Researcher: How does a binder grip a helical surface where charged side chains lie among exposed hydrophobic ones? Covering the greasy patches risks stripping water from charges that then need partners. The target comes from the highly reducing polyketide synthase FUM1 of the Colletotrichum orbiculare species complex.

Target: MSNEELSRAVRELSSNIVSLQSDETTSFLATHIGKTLCEFQLRREPGLDLQARLTDIGMDSLVSIEIRAWIRQWLGVDLATLENVGSGNLHKLAVTVQKRMMIAKHNSKT

Starting nanobody: DVQLQASGGGSVQAGGSLRLSCVASQNIFANSMVGWYRQVPGSQRERVALIIDDETYYAGSVEGRFTISRDNAKNSIYLQMNNLKPEDSAVYYCRAVTDRVYWGQGTQVTVSS

Predicted structure:
Amino acid sequence: MSNEELSRAVRELSSNIVSLQSDETTSFLATHIGKTLCEFQLRREPGLDLQARLTDIGMDSLVSIEIRAWIRQWLGVDLATLENVGSGNLHKLAVTVQKRMMIAKHNSKT
Amino acid sequence: DVQLQASGGGSVQAGGSLRLSCVASQNIFANSMVGWYRQVPGSQRERVALIIDDETYYAGSVEGRFTISRDNAKNSIYLQMNNLKPEDSAVYYCRAVTDRVYWGQGTQVTVSS
């Protein structure tokens, strides 16, 4: 899936609060963020473990800057440096992104 | 299809300098996250320098010695490497992130003590 196709899918998910807050959307986000992190590092892992620590799949201070810029550009969510992008696992990162999407949708009335 | 061609590697004594170039076959660097990575055989590819939103970021091991730059008119990015050390020896790869991730083929840098 290209980043443009992903961005379109995310816009569709964000059009409906029920779909946006679903566990299926959490898994979708976690999977695509994880694949992107692997592509940034030219790593190939047969299957993503959404519960593996981000540091175990290569997250560090520079990767966190890079993935935040990517998330902003293609998922439409601006994560502050202090929002703990580099800690936890893929599932937790996806929940953080999902939460920010829900906040943004609430604020974009009118 | 977009291709990245890295060049400028070679052999140099410790304390020397090299300038790496990466040219893109299409104008992609202006609107992308770009950077240089390096890899020693048997290790994972590591980040060296990035340009994101016109800001530069460096690995701690190279900060103050390496400078990344971009010339959009020439569809190119560069890595100026000064005060080279033997631990800088690696294959250096350029990378661009747009709709997808593009990697160059690599250029070998060898620093002898």

Modeller: The structures and the direction of every binding change are computed, with no confirming measurement. Numbering is sequential along each chain. Mutations are in the binder, and their contact partners are in the target. Each variant builds on the best design so far, the reference, and is compared with it.

Researcher: Asp53 in CDR2 forms a salt bridge with Arg72, and Val101 in CDR3 touches Phe40. Which way does affinity move with aspartate 53 to glutamate and valine 101 to isoleucine?

Modeller: Upward, by prediction, making this the reference. Glu53 keeps the bridge and adds Ala69, while Ile101 adds Glu39. Longer reach may help at either position.

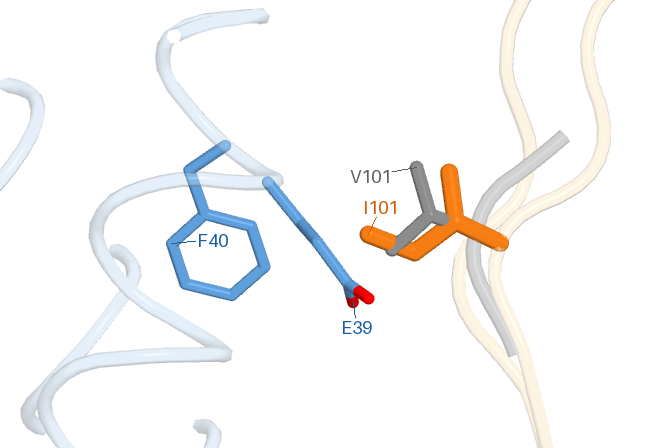
Valine 101 to isoleucine, old side chain gray and new orange, with target Glu39 and Phe40 in blue. Throughout, dashed lines are the polar contacts of just the one model drawn; the text counts only contacts that most of the models share.

Researcher: Thr98 in CDR3 has a backbone hydrogen bond to Asn3. Briefly: threonine 98 to methionine and binding?

Modeller: A predicted improvement, which is carried forward. That bond persists and binder Arg47 loses one to Gln41, so the contacts leave the gain unexplained.

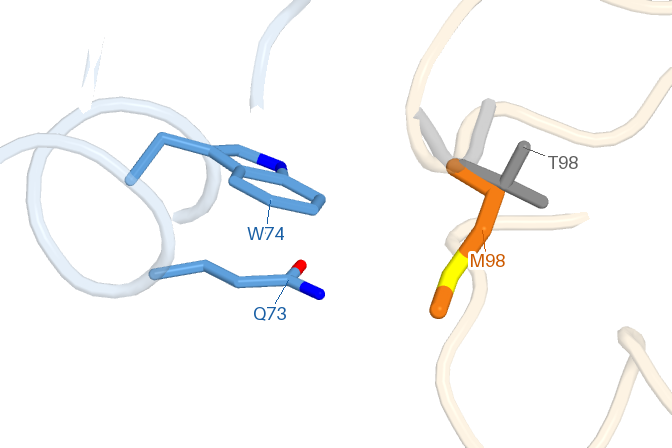
Threonine 98 to methionine, with target Gln73 and Trp74.

Researcher: Asn31 in CDR1 has a backbone bond to Gln73, Tyr57 in CDR2 covers Leu62 and Ile65, and Arg100 in CDR3 grazes Asn3. Do asparagine 31 to arginine, tyrosine 57 to aspartate and arginine 100 to tyrosine make a poorer binder?

Modeller: No, an equivalent one as modelled, so the reference stays. Arg31 keeps the bond, Asp57 loses Ile65 and Tyr100 meets Ser2. Gains and losses may cancel.

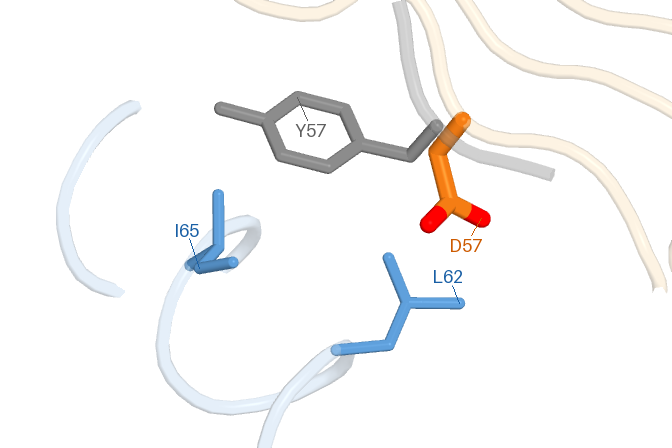
Tyrosine 57 to aspartate, with target Leu62 and Ile65.

Researcher: Glu53 contacts Ala69 and Arg72, while Asp99 in CDR3 pairs backbones with Asn3 and touches Glu4. Where does affinity go with glutamate 53 to aspartate and aspartate 99 to serine?

Modeller: Downward, in the prediction. Ser99 retains both contacts, while Asp53 holds Arg72 but loses Ala69. Shorter reach may matter, though neither mutation is isolated.

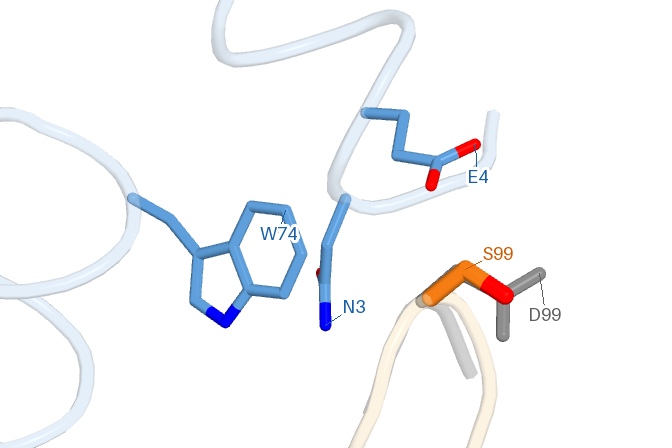
Aspartate 99 to serine, with target Asn3, Glu4 and Trp74.

Researcher: And aspartate 99 to asparagine alone, at that contact with Asn3 and Glu4?

Modeller: No appreciable effect on predicted binding, so it is not kept. Asn99 adds hydrogen bonds to Ser2 and the Glu4 backbone, which perhaps only replace bonds to water.

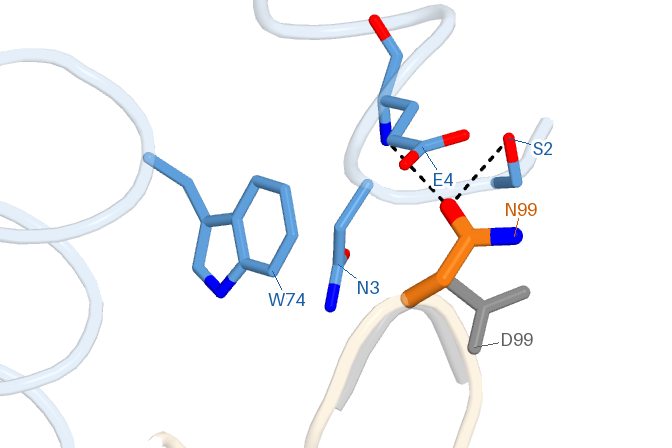
Aspartate 99 to asparagine, with target Ser2, Asn3 and Glu4.

Researcher: Arg95 in CDR3 forms a salt bridge with Glu66, and Met98 bonds to Asn3. Is the variant with arginine 95 to isoleucine and methionine 98 to phenylalanine poorer?

Modeller: Yes, far poorer by prediction. Phe98 keeps the backbone bond and reaches Trp74, but Ile95 has no stable partner. The extra packing probably cannot repay a lost charge pair.

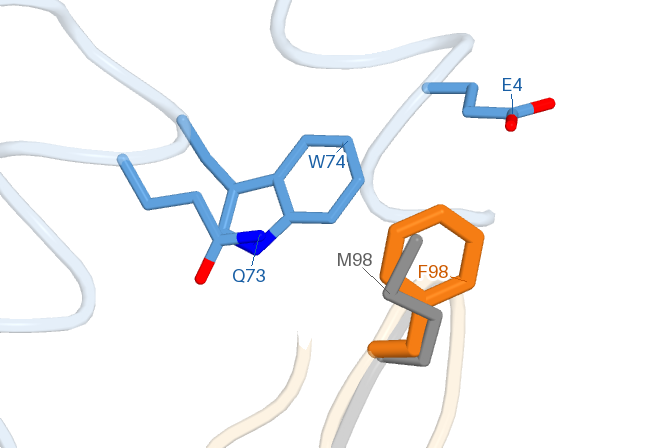
Methionine 98 to phenylalanine, with target Glu4, Gln73 and Trp74.

Researcher: In CDR2, Ile52 rests against Ile65 and Glu66, and Tyr57 against Leu62 and Ile65. Which way does affinity move with isoleucine 52 to tryptophan and tyrosine 57 to leucine?

Modeller: Sharply downward, as computed. No reliable bound arrangement emerges, so crowding by the bulky tryptophan is only a guess.

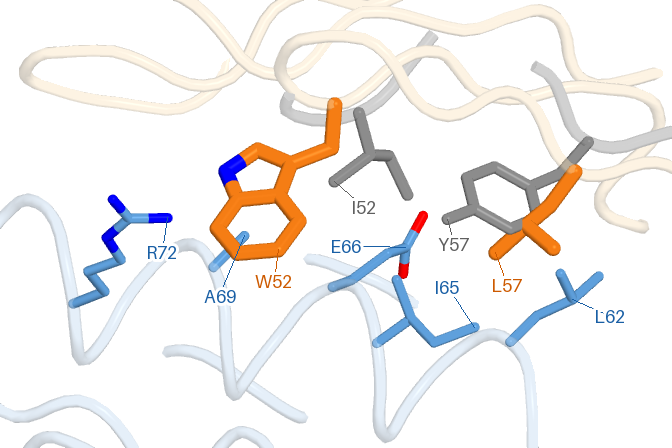
Isoleucine 52 to tryptophan and tyrosine 57 to leucine, with target Leu62, Ile65 and Glu66.

Researcher: Arg95 pairs with Glu66, and Asp99 meets Asn3 and Glu4. What do arginine 95 to asparagine and aspartate 99 to tyrosine do to binding?

Modeller: They are predicted to impair it greatly. Tyr99 preserves its contacts, but Asn95 makes no lasting one. A short, neutral amide seems unable to replace arginine.

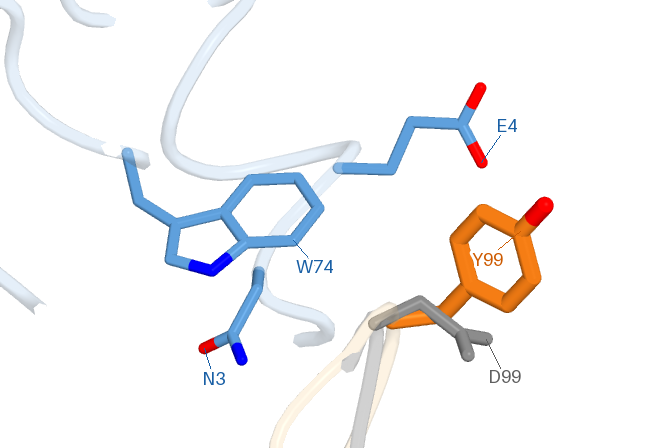
Aspartate 99 to tyrosine, with target Asn3, Glu4 and Trp74.

Researcher: From those same contacts, do arginine 95 to glutamine and aspartate 99 to glycine give a poorer binder?

Modeller: Yes, a much poorer one is expected. Its placement is too uncertain to read contacts, though losing the charge facing Glu66 plausibly contributes.

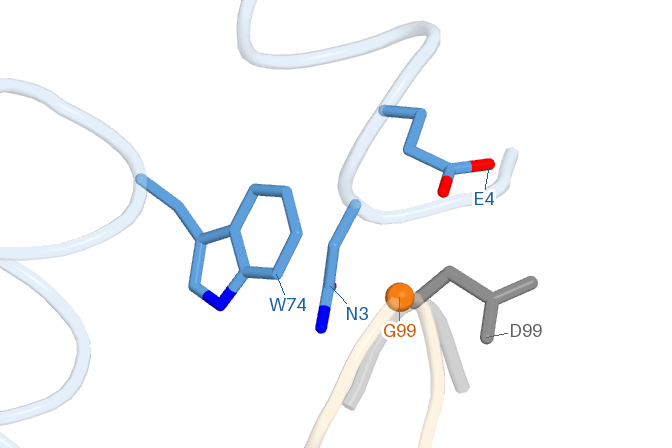
Aspartate 99 to glycine, with target Asn3, Glu4 and Trp74.

Researcher: Asn31 bonds to Gln73, and Asp99 lies along Asn3 and Glu4. Where does affinity go with asparagine 31 to glutamine and aspartate 99 to proline?

Modeller: Predicted affinity falls. Gln31 keeps its bond, but Pro99 shifts to Trp70 and Trp74. Proline lacks an amide hydrogen and constrains the loop, which may undo the backbone pairing.

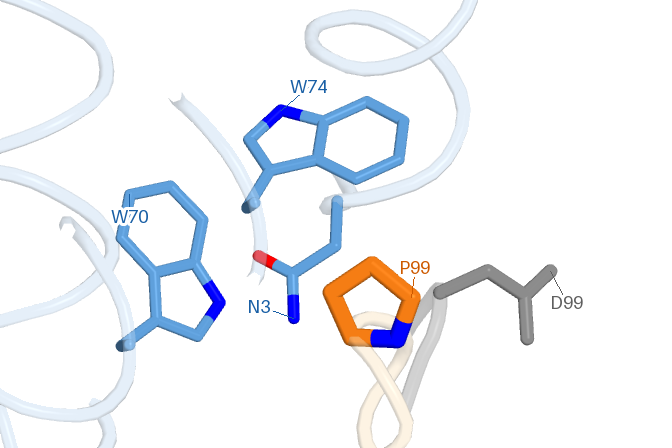
Aspartate 99 to proline, the old binder overlaid on the new pose, with target Asn3, Trp70 and Trp74.

Researcher: Asn31 bonds to Gln73, and both Met98 and Asp99 to Asn3. Briefly: asparagine 31 to serine, methionine 98 to glycine and aspartate 99 to asparagine?

Modeller: Modelled binding improves, and this becomes the reference. Those bonds survive, Asn99 adds bonds to Ser2 and the backbones of Asn3 and Glu4, and binder Arg100 meets Ser2. Asn99 alone made no difference, so the other mutations appear to matter. Glycine may let the loop settle closer.

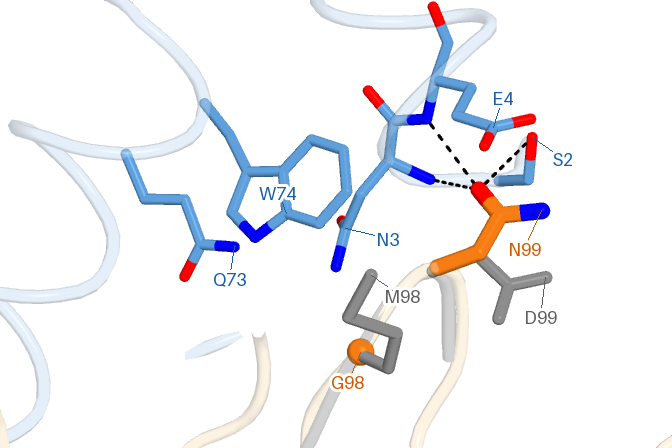
Aspartate 99 to asparagine and methionine 98 to glycine, with target Ser2, Asn3 and Glu4.

Researcher: Leu50 in CDR2 touches Leu62 and Glu66, the partner of binder Arg95. Is the variant with leucine 50 to glycine and arginine 95 to serine poorer?

Modeller: Yes, far poorer as computed. Neither replacement keeps hold of the target, probably costing both packing and charge pairing around Glu66.

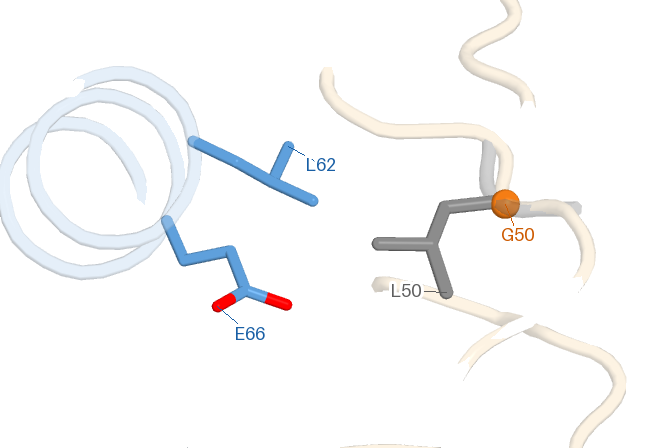
Leucine 50 to glycine, with target Leu62 and Glu66.

Researcher: Ser31 bonds to Gln73, Met33 in CDR1 touches Phe40 and Glu66, and Asn99 holds Ser2 through Glu4. Which way does affinity move with serine 31 to asparagine, methionine 33 to glutamate and asparagine 99 to serine?

Modeller: Downward, by prediction. Asn31 keeps its bond, Glu33 loses Phe40 and sits near Glu66, and Ser99 drops some bonds to the target backbone. Repulsion between the acids may contribute.

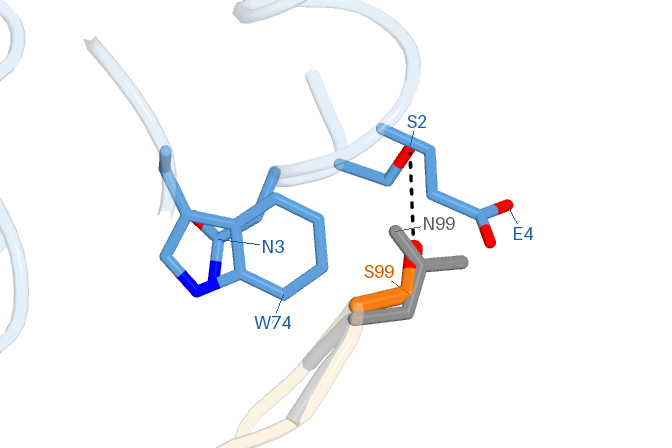
Asparagine 99 to serine, with target Ser2, Asn3 and Glu4.

Researcher: Ser31 meets Gln73, Met33 meets Phe40 and Glu66, and Ile52 meets Ile65 and Glu66. What of serine 31 to asparagine, methionine 33 to leucine and isoleucine 52 to leucine?

Modeller: They badly impair predicted binding. Leu33 loses Phe40, and Leu52 trades its partners for Ala69. Both remain hydrophobic, suggesting that shape matters too.

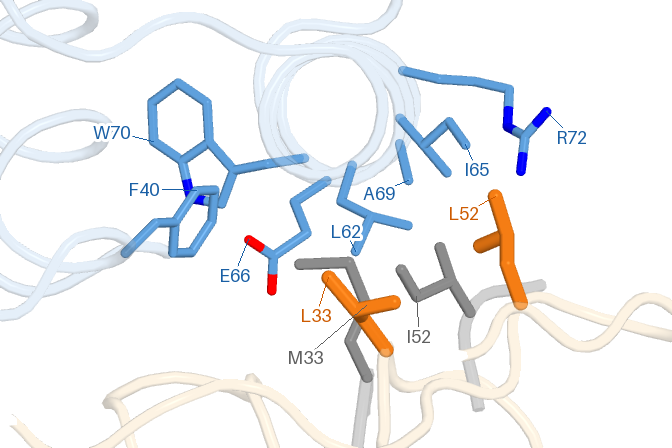
Isoleucine 52 to leucine and methionine 33 to leucine, with target Phe40, Ile65, Glu66 and Ala69.

Researcher: Leu50 covers Leu62 and Glu66, Val97 in CDR3 touches Phe40, and Asn99 holds Ser2 through Glu4. Do leucine 50 to tyrosine, valine 97 to isoleucine and asparagine 99 to phenylalanine make a poorer binder?

Modeller: Yes, much poorer in the prediction. Three larger side chains may overfill the interface, but there is no trustworthy structure to show it.

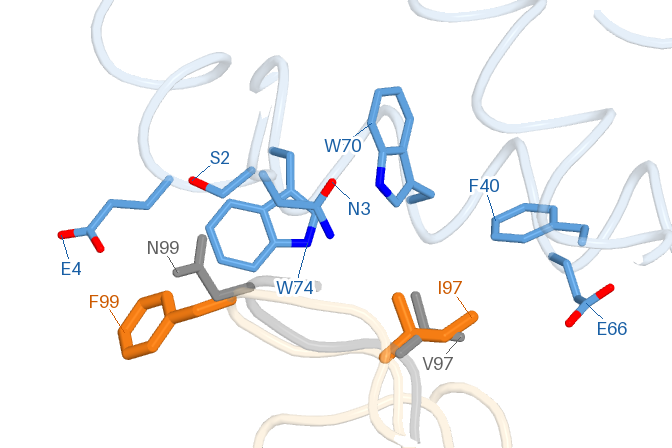
Asparagine 99 to phenylalanine and valine 97 to isoleucine, with target Asn3, Glu4 and Phe40.

Researcher: Arg95 pairs with Glu66, Arg100 touches Ser2, and Ile101 spans Glu39 and Phe40. Where does affinity go with arginine 95 to threonine, arginine 100 to valine and isoleucine 101 to leucine?

Modeller: Steeply downward, as modelled. Val100 retains Ser2, but Thr95 loses the bridge and Leu101 loses Phe40. Either loss could contribute.

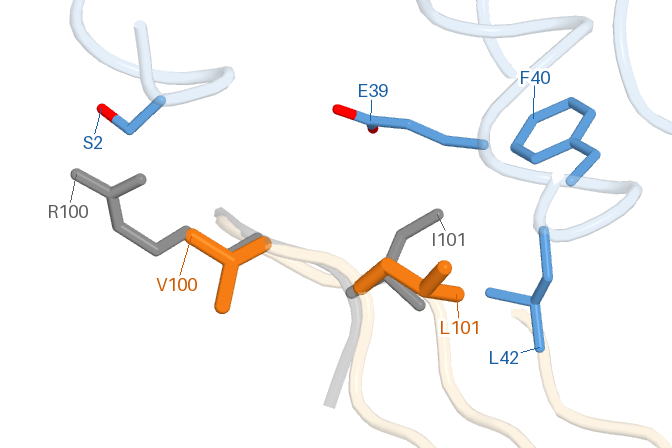
Isoleucine 101 to leucine and arginine 100 to valine, with target Ser2, Glu39 and Phe40.

Researcher: With Ser31 at Gln73 and Ile52 against Ile65 and Glu66, how do serine 31 to asparagine and isoleucine 52 to leucine affect binding?

Modeller: Computed binding suffers greatly. Asn31 keeps its bond, Leu52 exchanges Glu66 for Ala69, and binder Glu53 loses Ala69. Altered branching may disturb the packing, though the leucine never appears alone.

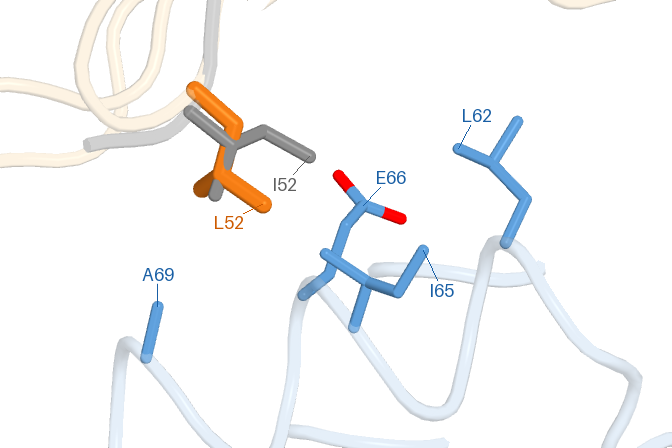
Isoleucine 52 to leucine, with target Ile65, Glu66 and Ala69.

Researcher: Asn99 bonds along Ser2 through Glu4, and Arg100 touches Ser2. Is the variant with asparagine 99 to tyrosine and arginine 100 to histidine poorer?

Modeller: Yes, by prediction. His100 retains Ser2, and Tyr99 gains Trp74 but keeps only the backbone pairing with Asn3 among its hydrogen bonds. The ring may not make up for the amide.

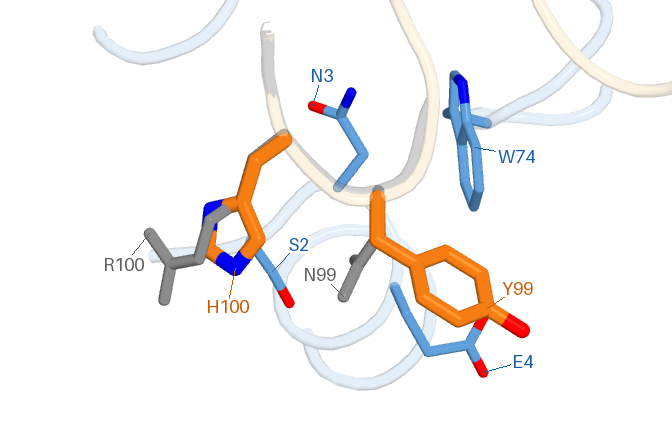
Asparagine 99 to tyrosine and arginine 100 to histidine, with target Ser2, Asn3, Glu4 and Trp74.

Researcher: Which design is best overall?

Modeller: The one carrying Ser31, Glu53, Gly98, Asn99 and Ile101, which is predicted to bind far better than the start.

Final sequence: DVQLQASGGGSVQAGGSLRLSCVASQNIFASSMVGWYRQVPGSQRERVALIIEDETYYAGSVEGRFTISRDNAKNSIYLQMNNLKPEDSAVYYCRAVGNRIYWGQGTQVTVSS

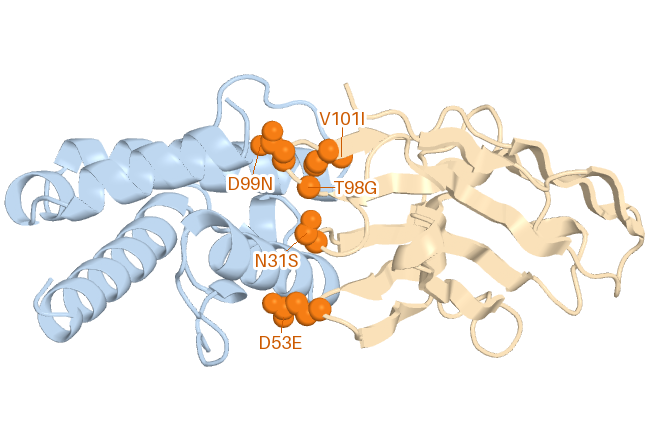
The final complex, target pale blue and binder pale orange, with side chains that differ from the start as orange spheres.

Researcher: What does this target want from a binder?

Modeller: The predictions favor positive charge at target Glu66, supplied by binder Arg95 and framework Arg47, with hydrophobic Met33, Leu50 and Ile52 around it. Binder Val97 and Ile101 cover target Phe40, while binder framework residues Tyr37, Arg45 and Trp103 cover target Leu42.

At the edges, they favor binder Glu53 reaching target Ala69, although its Arg72 bridge is absent from the final model, and small Ser31 together with flexible Gly98 and polar Asn99, the last two bonding to the target's N-terminus.

They argue against replacing binder Arg95 or Ile52: every such variant fares far worse, though each carries other mutations too. With the same caution, they disfavor an acid at binder position 33, glycine or tyrosine at 50, and proline or aromatic rings at 99.